The target is a DUF5655 domain-containing protein from Bacillota. Its binding site spreads over strands and their neighboring loops, with a small helical contribution, and mixes hydrophobic surface with lysines and arginines.

Target sequence: MNRPEHYESDLLFYFDGKPREFSLYQRLFESMEQAFPDASVKVQKSQISFYCPKLFAAASIPVRRKKDWPRECLLVTFGLERQVISPRIAVAVEPYPNRWTHHVVVSQPEEIDGELLDWLSQAYQFCQIKGSRR

The starting design, a 64-residue minibinder: NDLREALEAVLKRLKEIEEKGDELATFEIFWMLELAGENTEEGDAGFKEAVKEAIRKVEEKLNQ

A model of the two together, with the target as the first chain:
């Protein structure tokens, strides 16, 4: 996966005081790097964004947690042309027609699994089509 | 056309995000900026300025 020059130091800053969330991110990144070796990652102020070459996914520490979310969790976000219906989708929004964003709350490493990676793979494939056809 | 309708829906959504200050919407803002042909990076100004810039860019696109 393509990383910016200061990726590791930016991650340490982003996850300062958040070792559980950082551990969850490291597990996610390992899976994503294996699945999407040609993708790019950028550490931003509000999220860590994944591109290929268009934005397809993100990981973040939630700034304002819903009351039913675990205290130590990572938010995994991805975009598709359709809504995924699953109890694992904590928030789904359609910002404009046929474009759905999905937020999954991850609090255990085992939740970074084949189902989550399949959703991320669908978002990755959509990103590639969007970038090449239009 | 479909692009114009999508941009109008996007503008309405962005104004709602600005009013509520929902920082969970960063991915959505960046994704909507892609529709307008703009970069999807959060600059040094942070979320609040990113929302304002997104609104301005979408309005500019609608006026083309």
């Amino acid at each position: 996966m393509n990383r910016p020059e200061h990726y590791e130091s930016d991650l340490l800053f982003y996850f300062d005081g958040k070792p559980r969330e950082f551990s969850l991110y490291q597990r996610l990144f390992e899976s994503m790097e294996q699945a999407f070796p040609d993708a790019s990652v950028k550490v931003q102020k509000s999220q860590i964004s994944f591109y290929c070459p268009k934005l397809f996914a993100a990981a973040s520490i939630p700034v304002r947690r819903k009351k039913d979310w675990p205290r130590e969790c990572l938010l995994v976000t991805f975009g598709l042309e359709r809504q995924v219906i699953s109890p694992r989708i904590a928030v789904a929004v359609e910002p404009y027609p046929n474009r759905w964003t999905h937020h999954v709350v991850v609090s255990q490493p085992e939740e970074i699994d084949g189902e989550l990676l399949d959703w991320l793979s669908q978002a990755y494939q959509f990103c590639q089509i969007k970038g090449s056809r239009r | 056309n479909d692009l114009r309708e999508a941009l109008e829906a996007v503008l309405k959504r962005l104004k709602e995000i600005e009013e509520k200050g929902d920082e969970l919407a960063t991915f959505e803002i960046f994704w909507m900026l892609e529709l307008a042909g703009e970069n999807t990076e959060e600059g040094d100004a942070g979320f609040k300025e990113a929302v304002k810039e997104a609104i301005r860019k979408v309005e500019e696109k609608l006026n083309q």

All structures here are computed, and every statement about binding is inferred from them rather than measured.

At the start, the binder's second helix lays Phe27 across the target's strands and sets Trp31 against target residues including Leu80, Trp100 and Phe126. Its first helix meets target Pro95 and Tyr96, while the loop after its second helix runs past target Lys45 and Ser46.

What does p.Glu23Val do in the loop before the binder's second helix? The modelled interaction stays about the same, and the starting design is retained. Valine rests against target Val63, which glutamate only grazes, but this small hydrophobic contact seems to add little.

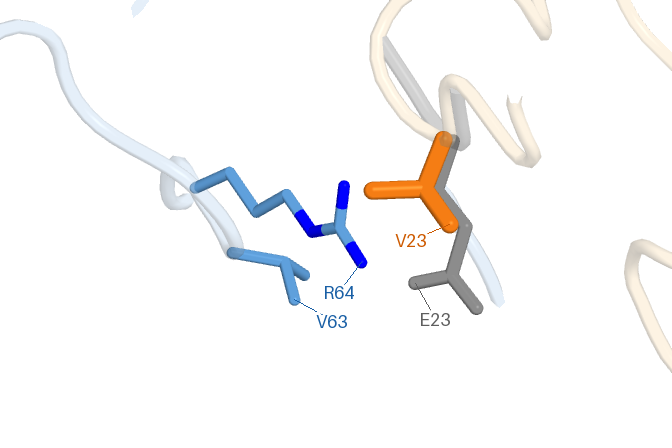
Close-up of p.Glu23Val, with the old side chain gray, the new one orange, and target Val63 and Arg64 blue. Each close-up shows one of several predicted models, with close polar atoms joined by dashes; the text goes by what most predictions agree on, which may be fewer bonds.

How does p.Gly43Phe fare in the loop after that helix? This mutant is expected to be a far stronger binder and becomes the best design so far. Glycine only brushes target Lys45, whereas phenylalanine makes a backbone hydrogen bond to target Gln44. Binder Glu42 loses its bonds to the target backbone, while binder Glu41 gains contact with target Tyr51 and binder Ala9 with target Tyr96. The ring has no steady partner, so the benefit may come from reshaping a flexible loop.

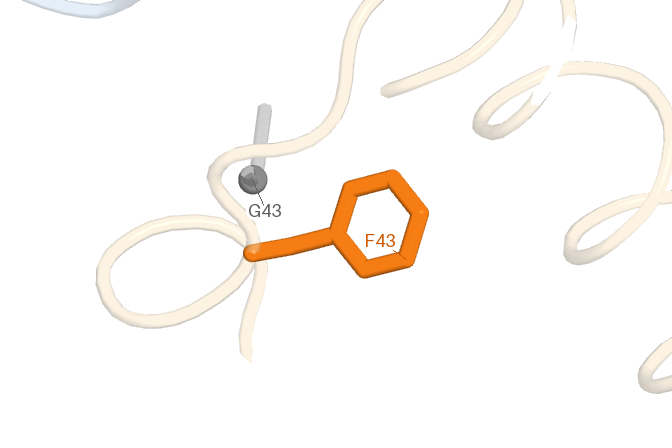
Close-up of p.Gly43Phe, with the old binder laid onto the new pose and no target residue near enough to draw.

What follows from p.Leu24Tyr, in the loop before the second helix? Predicted binding hardly moves, so leucine stays. The larger aromatic side chain leaves target Trp69 for target Val91 and His103, apparently an even trade.

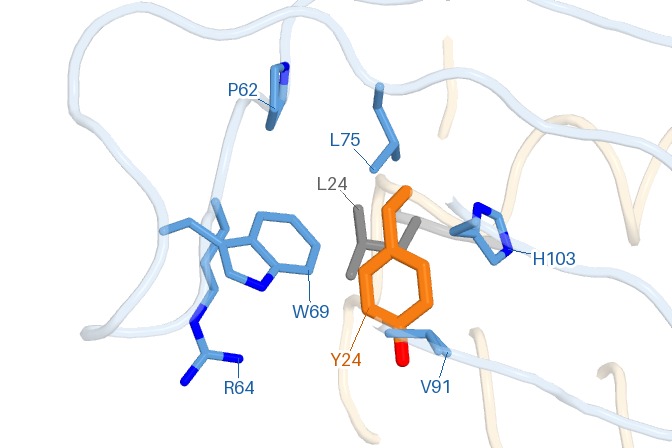
The p.Leu24Tyr substitution among target residues including Trp69, Val91 and His103.

What if p.Met32Val shortens a side chain on the second helix? The modelled interaction is essentially unchanged, and the substitution is set aside. Methionine lies against target Pro95 and Tyr96, while valine makes no lasting contact, which suggests that this packing is dispensable.

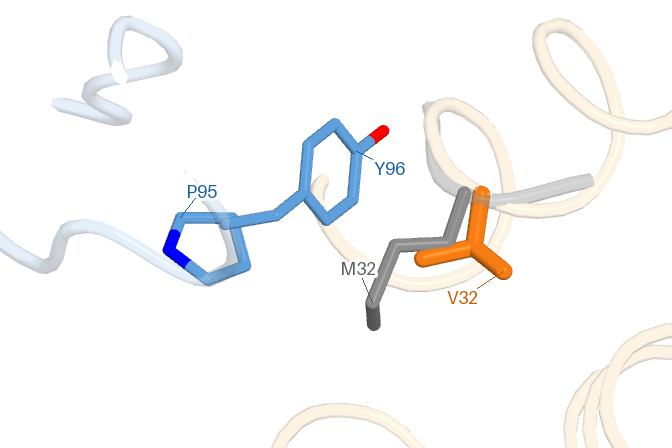
The p.Met32Val substitution beside target Pro95 and Tyr96.

How do p.Glu23Phe in the loop and p.Glu28Met in the second helix work together? The modelled interaction gets weaker, and neither is kept. Phenylalanine leans on target Arg64, while methionine retains glutamate's contacts with target Val93 and Pro95 but loses Thr101. That loss could matter, as could removing two negative charges near a basic site, but the pair does not separate these effects.

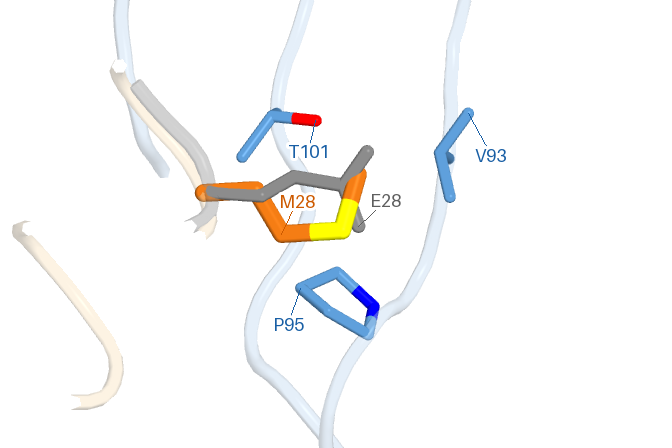
A view of p.Glu28Met with target Val93, Pro95 and Thr101.

What happens with p.Asn1Met at the binder's tip and p.Val10Ala in its first helix? The modelled interaction gets much stronger, making this mutant the best design so far. Methionine reaches target Tyr96, where asparagine has no stable contact. Alanine only skims target Pro95 and Tyr96, giving up valine's packing on the tyrosine, and binder Leu24 gains a backbone hydrogen bond to target His103. A smaller residue may let the helix settle while methionine covers the ring, though neither substitution can be credited alone.

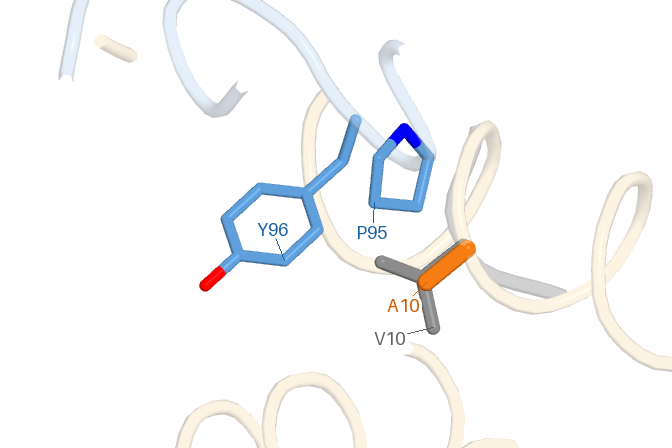
A view of p.Val10Ala with target Pro95 and Tyr96.

What comes of placing p.Ala9Lys and p.Ala10Arg in the first helix? The mutant is expected to be a weaker binder, so both alanines remain. Arginine touches target Pro95, but lysine loses alanine's contact with target Tyr96, and binder Glu28 slips off target Val93 and Thr101. Long, positive side chains may fit poorly where this helix meets the target loop.

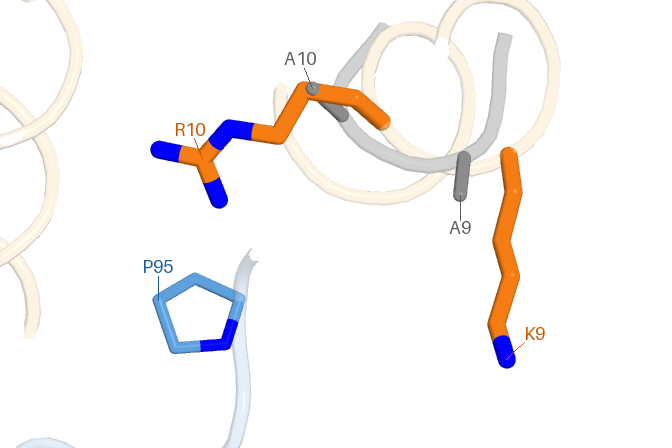
The p.Ala9Lys and p.Ala10Arg substitutions near target Pro95, with the old binder laid onto the new pose.

Does p.Phe30Ser, on the second helix, make a difference? Very little in predicted binding, and it is not carried forward. Phenylalanine sits against target Gln44, while serine only grazes target Gln47 and Leu55. Binder Asp44 picks up contact with target Gln44 and a hydrogen bond to the backbone of target Lys45, perhaps compensating for the missing ring.

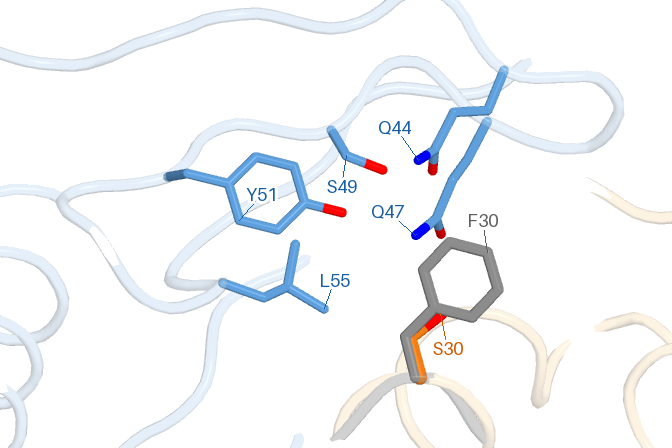
Close-up of p.Phe30Ser with target residues including Gln44, Gln47 and Leu55.

What about p.Trp31Phe in the second helix, with p.Gly46Ser in the following loop? The modelled interaction weakens, and the pair is dropped. Tryptophan spans target Gly79, Leu80, Arg99, Trp100, Thr101 and Phe126, whereas phenylalanine reaches only Leu55 and Gly79. Binder position 46 hardly meets the target in either form. Lost packing is a plausible cause, although serine could also constrain the loop.

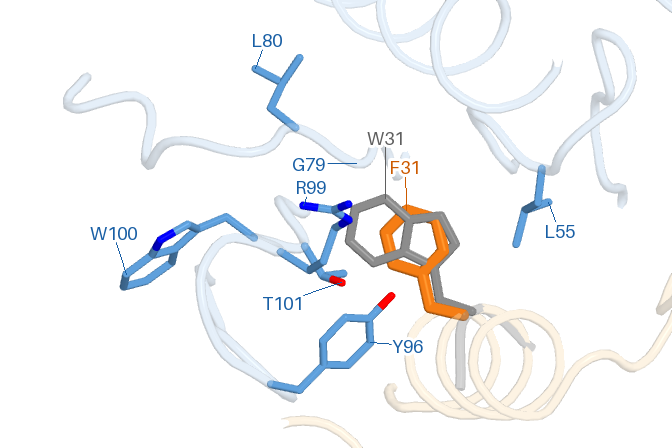
Close-up of p.Trp31Phe with target residues including Leu55, Gly79, Leu80 and Trp100.

How does the loop before the second helix take p.Leu24Asp? Computed binding is comparable, leaving the best design so far in place. Aspartate gives up target Trp69 and the bond to His103, lies against Pro62, Val63 and Leu75, and hydrogen-bonds to the target backbone at Val63 and Arg64. A carboxylate suits backbone amides, which may offset what is lost.

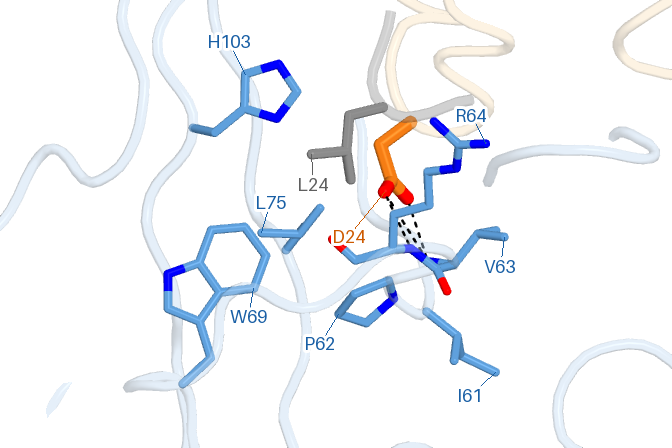
The p.Leu24Asp substitution amid target residues including Pro62, Val63, Arg64 and Leu75.

What does p.Ala10Trp do to the first helix's fit? The modelled interaction gets far weaker, and alanine is kept. For all its size, tryptophan only brushes target Pro95. Binder Ala6 and Ala9 lose target Tyr96, and binder Arg13 loses target Pro95, suggesting that the bulky ring pushes the helix off this loop.

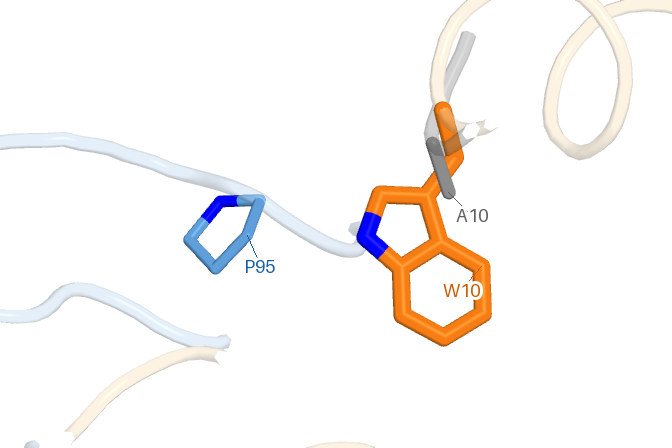
The p.Ala10Trp substitution near target Pro95, with the old binder laid onto the new pose.

Where do the loop substitutions p.Glu23Leu and p.Ala45Lys lead? To much the same predicted affinity, so neither is adopted. Leucine keeps glutamate's contact with target Val63 and adds Arg64. The new lysine, like alanine, scarcely reaches target Lys45, which may explain why its charge is tolerated.

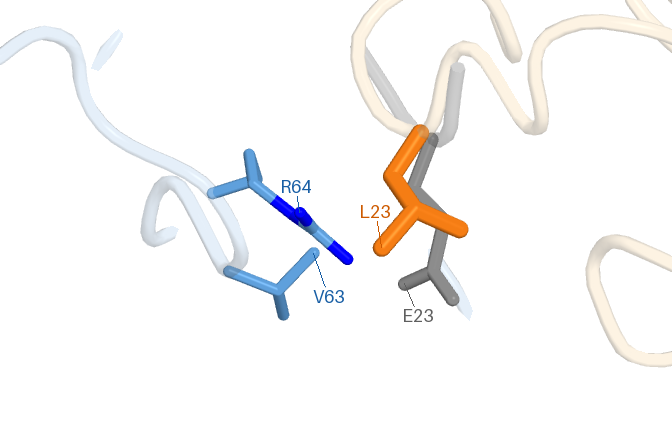
A view of p.Glu23Leu with target Val63 and Arg64.

What is the effect of p.Trp31Asp in the second helix alongside p.Ala45Asp in the following loop? The mutant is expected to bind about as well as the best design so far, which stands. Binder Asp31 loses most of tryptophan's packing but forms salt bridges with target Arg99 and Lys130, while binder position 45 stays at the fringe of target Lys45. Charge pairing may replace the lost packing, something phenylalanine cannot offer, though the second aspartate could contribute.

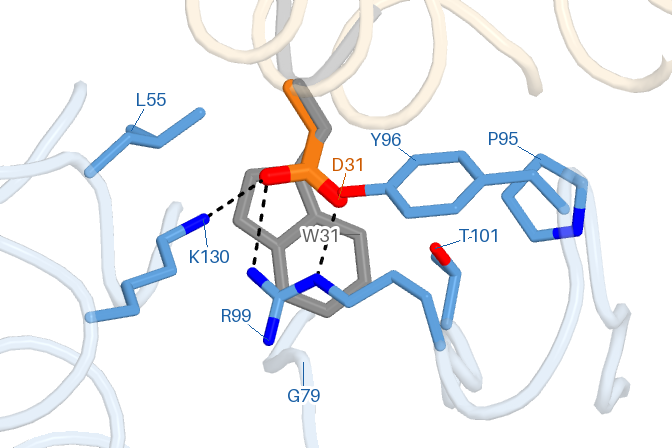
A view of p.Trp31Asp with target residues including Arg99 and Lys130.

Does p.Glu41Ala matter in the loop after the second helix? The modelled interaction holds level, and glutamate stays. Alanine preserves the contact with target Tyr51, adds a backbone hydrogen bond to it and touches target Lys42, so the acidic side chain appears unnecessary.

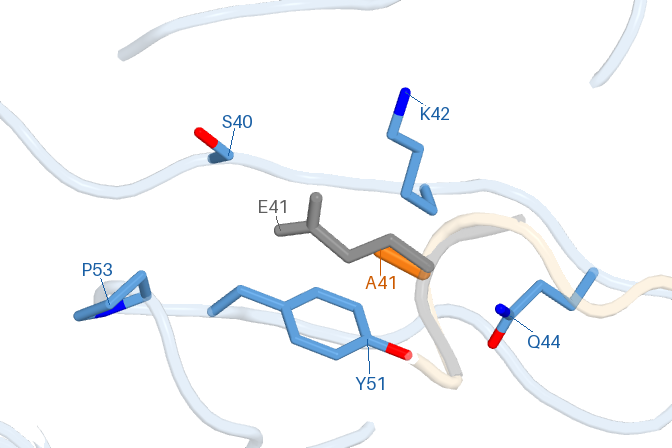
Close-up of p.Glu41Ala with target residues including Lys42 and Tyr51.

What if p.Met32Val comes with p.Gly21Asn, in the loop before the second helix? Predicted strength is similar, and both are left behind. Asparagine loses glycine's backbone hydrogen bond to target Arg64, while binder Glu23 gains a salt bridge to that arginine, possibly balancing the loss. Valine here keeps contact with target Tyr96 but not Pro95.

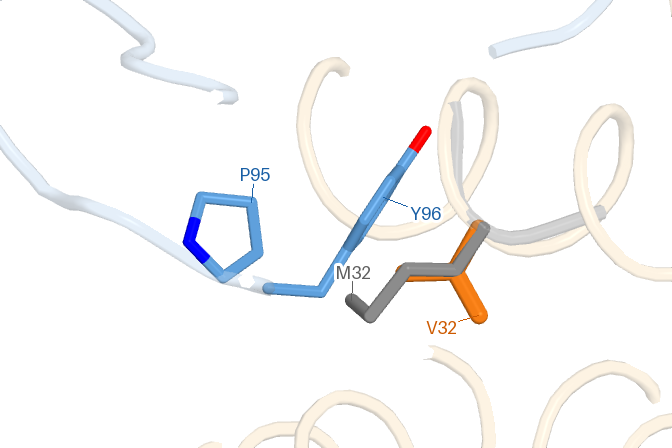
Close-up of p.Met32Val next to target Pro95 and Tyr96.

How does the shorter acid of p.Glu23Asp fare in that loop? The modelled interaction is neither clearly stronger nor weaker, so the design keeps glutamate. Both residues rest on target Val63 and carry the same charge, consistent with side-chain length mattering little here.

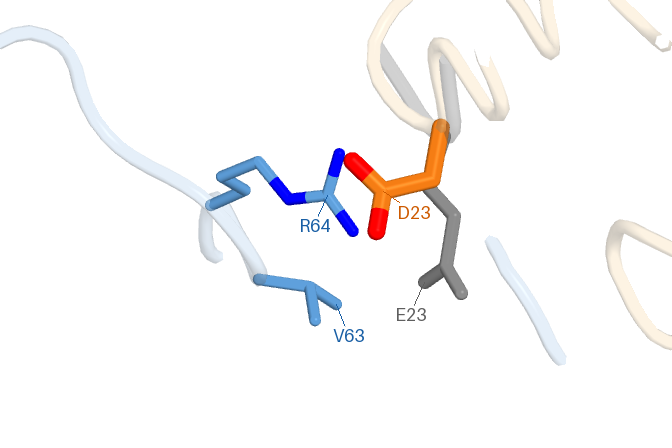
The p.Glu23Asp substitution beside target Val63 and Arg64.

What does p.Leu24Glu do next door? Expected binding is about equal, and leucine is retained. Glutamate leaves target Trp69 for Pro62 and Val63, bonds to the target backbone at Val63 and Arg64, and preserves the backbone hydrogen bond to target His103. As with aspartate, polar contacts seem to stand in for hydrophobic ones.

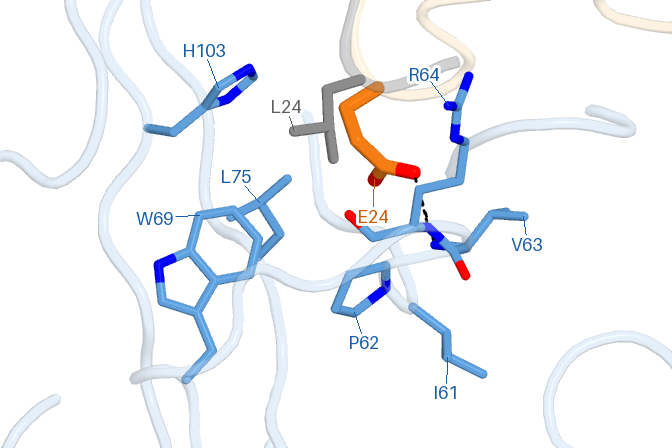
The p.Leu24Glu substitution with target residues including Pro62, Val63, Arg64 and His103.

The best design overall carries p.Asn1Met, p.Val10Ala and p.Gly43Phe. It is expected to be a far stronger binder than the start, and its interface is predicted with confidence.

Final sequence: MDLREALEAALKRLKEIEEKGDELATFEIFWMLELAGENTEEFDAGFKEAVKEAIRKVEEKLNQ

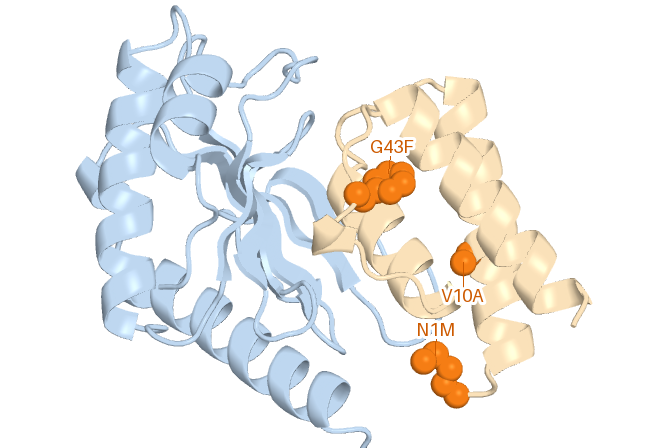
The whole final complex, with the target pale blue, the binder pale orange and the side chains that differ from the start as orange spheres.

The predictions favor a binder whose second helix rests on the target's strands. Binder Phe27 provides broad aromatic packing and binder Glu34 pairs with target Lys130, although neither is varied. Binder position 31 seems to want either tryptophan's wide surface or an acid that reaches target Arg99 and Lys130. Phenylalanine looks less suitable, with the caveat that both replacements come with a second substitution.

Around target Pro95 and Tyr96, the models prefer small residues at binder positions 9 and 10, together with methionine at position 1. They also favor phenylalanine over glycine at binder position 43, probably for its effect on loop shape. Binder positions 24, 30, 32 and 41 accept the alternatives tried without predicted gain, as position 23 does valine, leucine and aspartate. The clearest thing to avoid is bulk at position 10, followed by long basic residues at 9 and 10 together, and by hydrophobic replacement of both binder Glu23 and Glu28.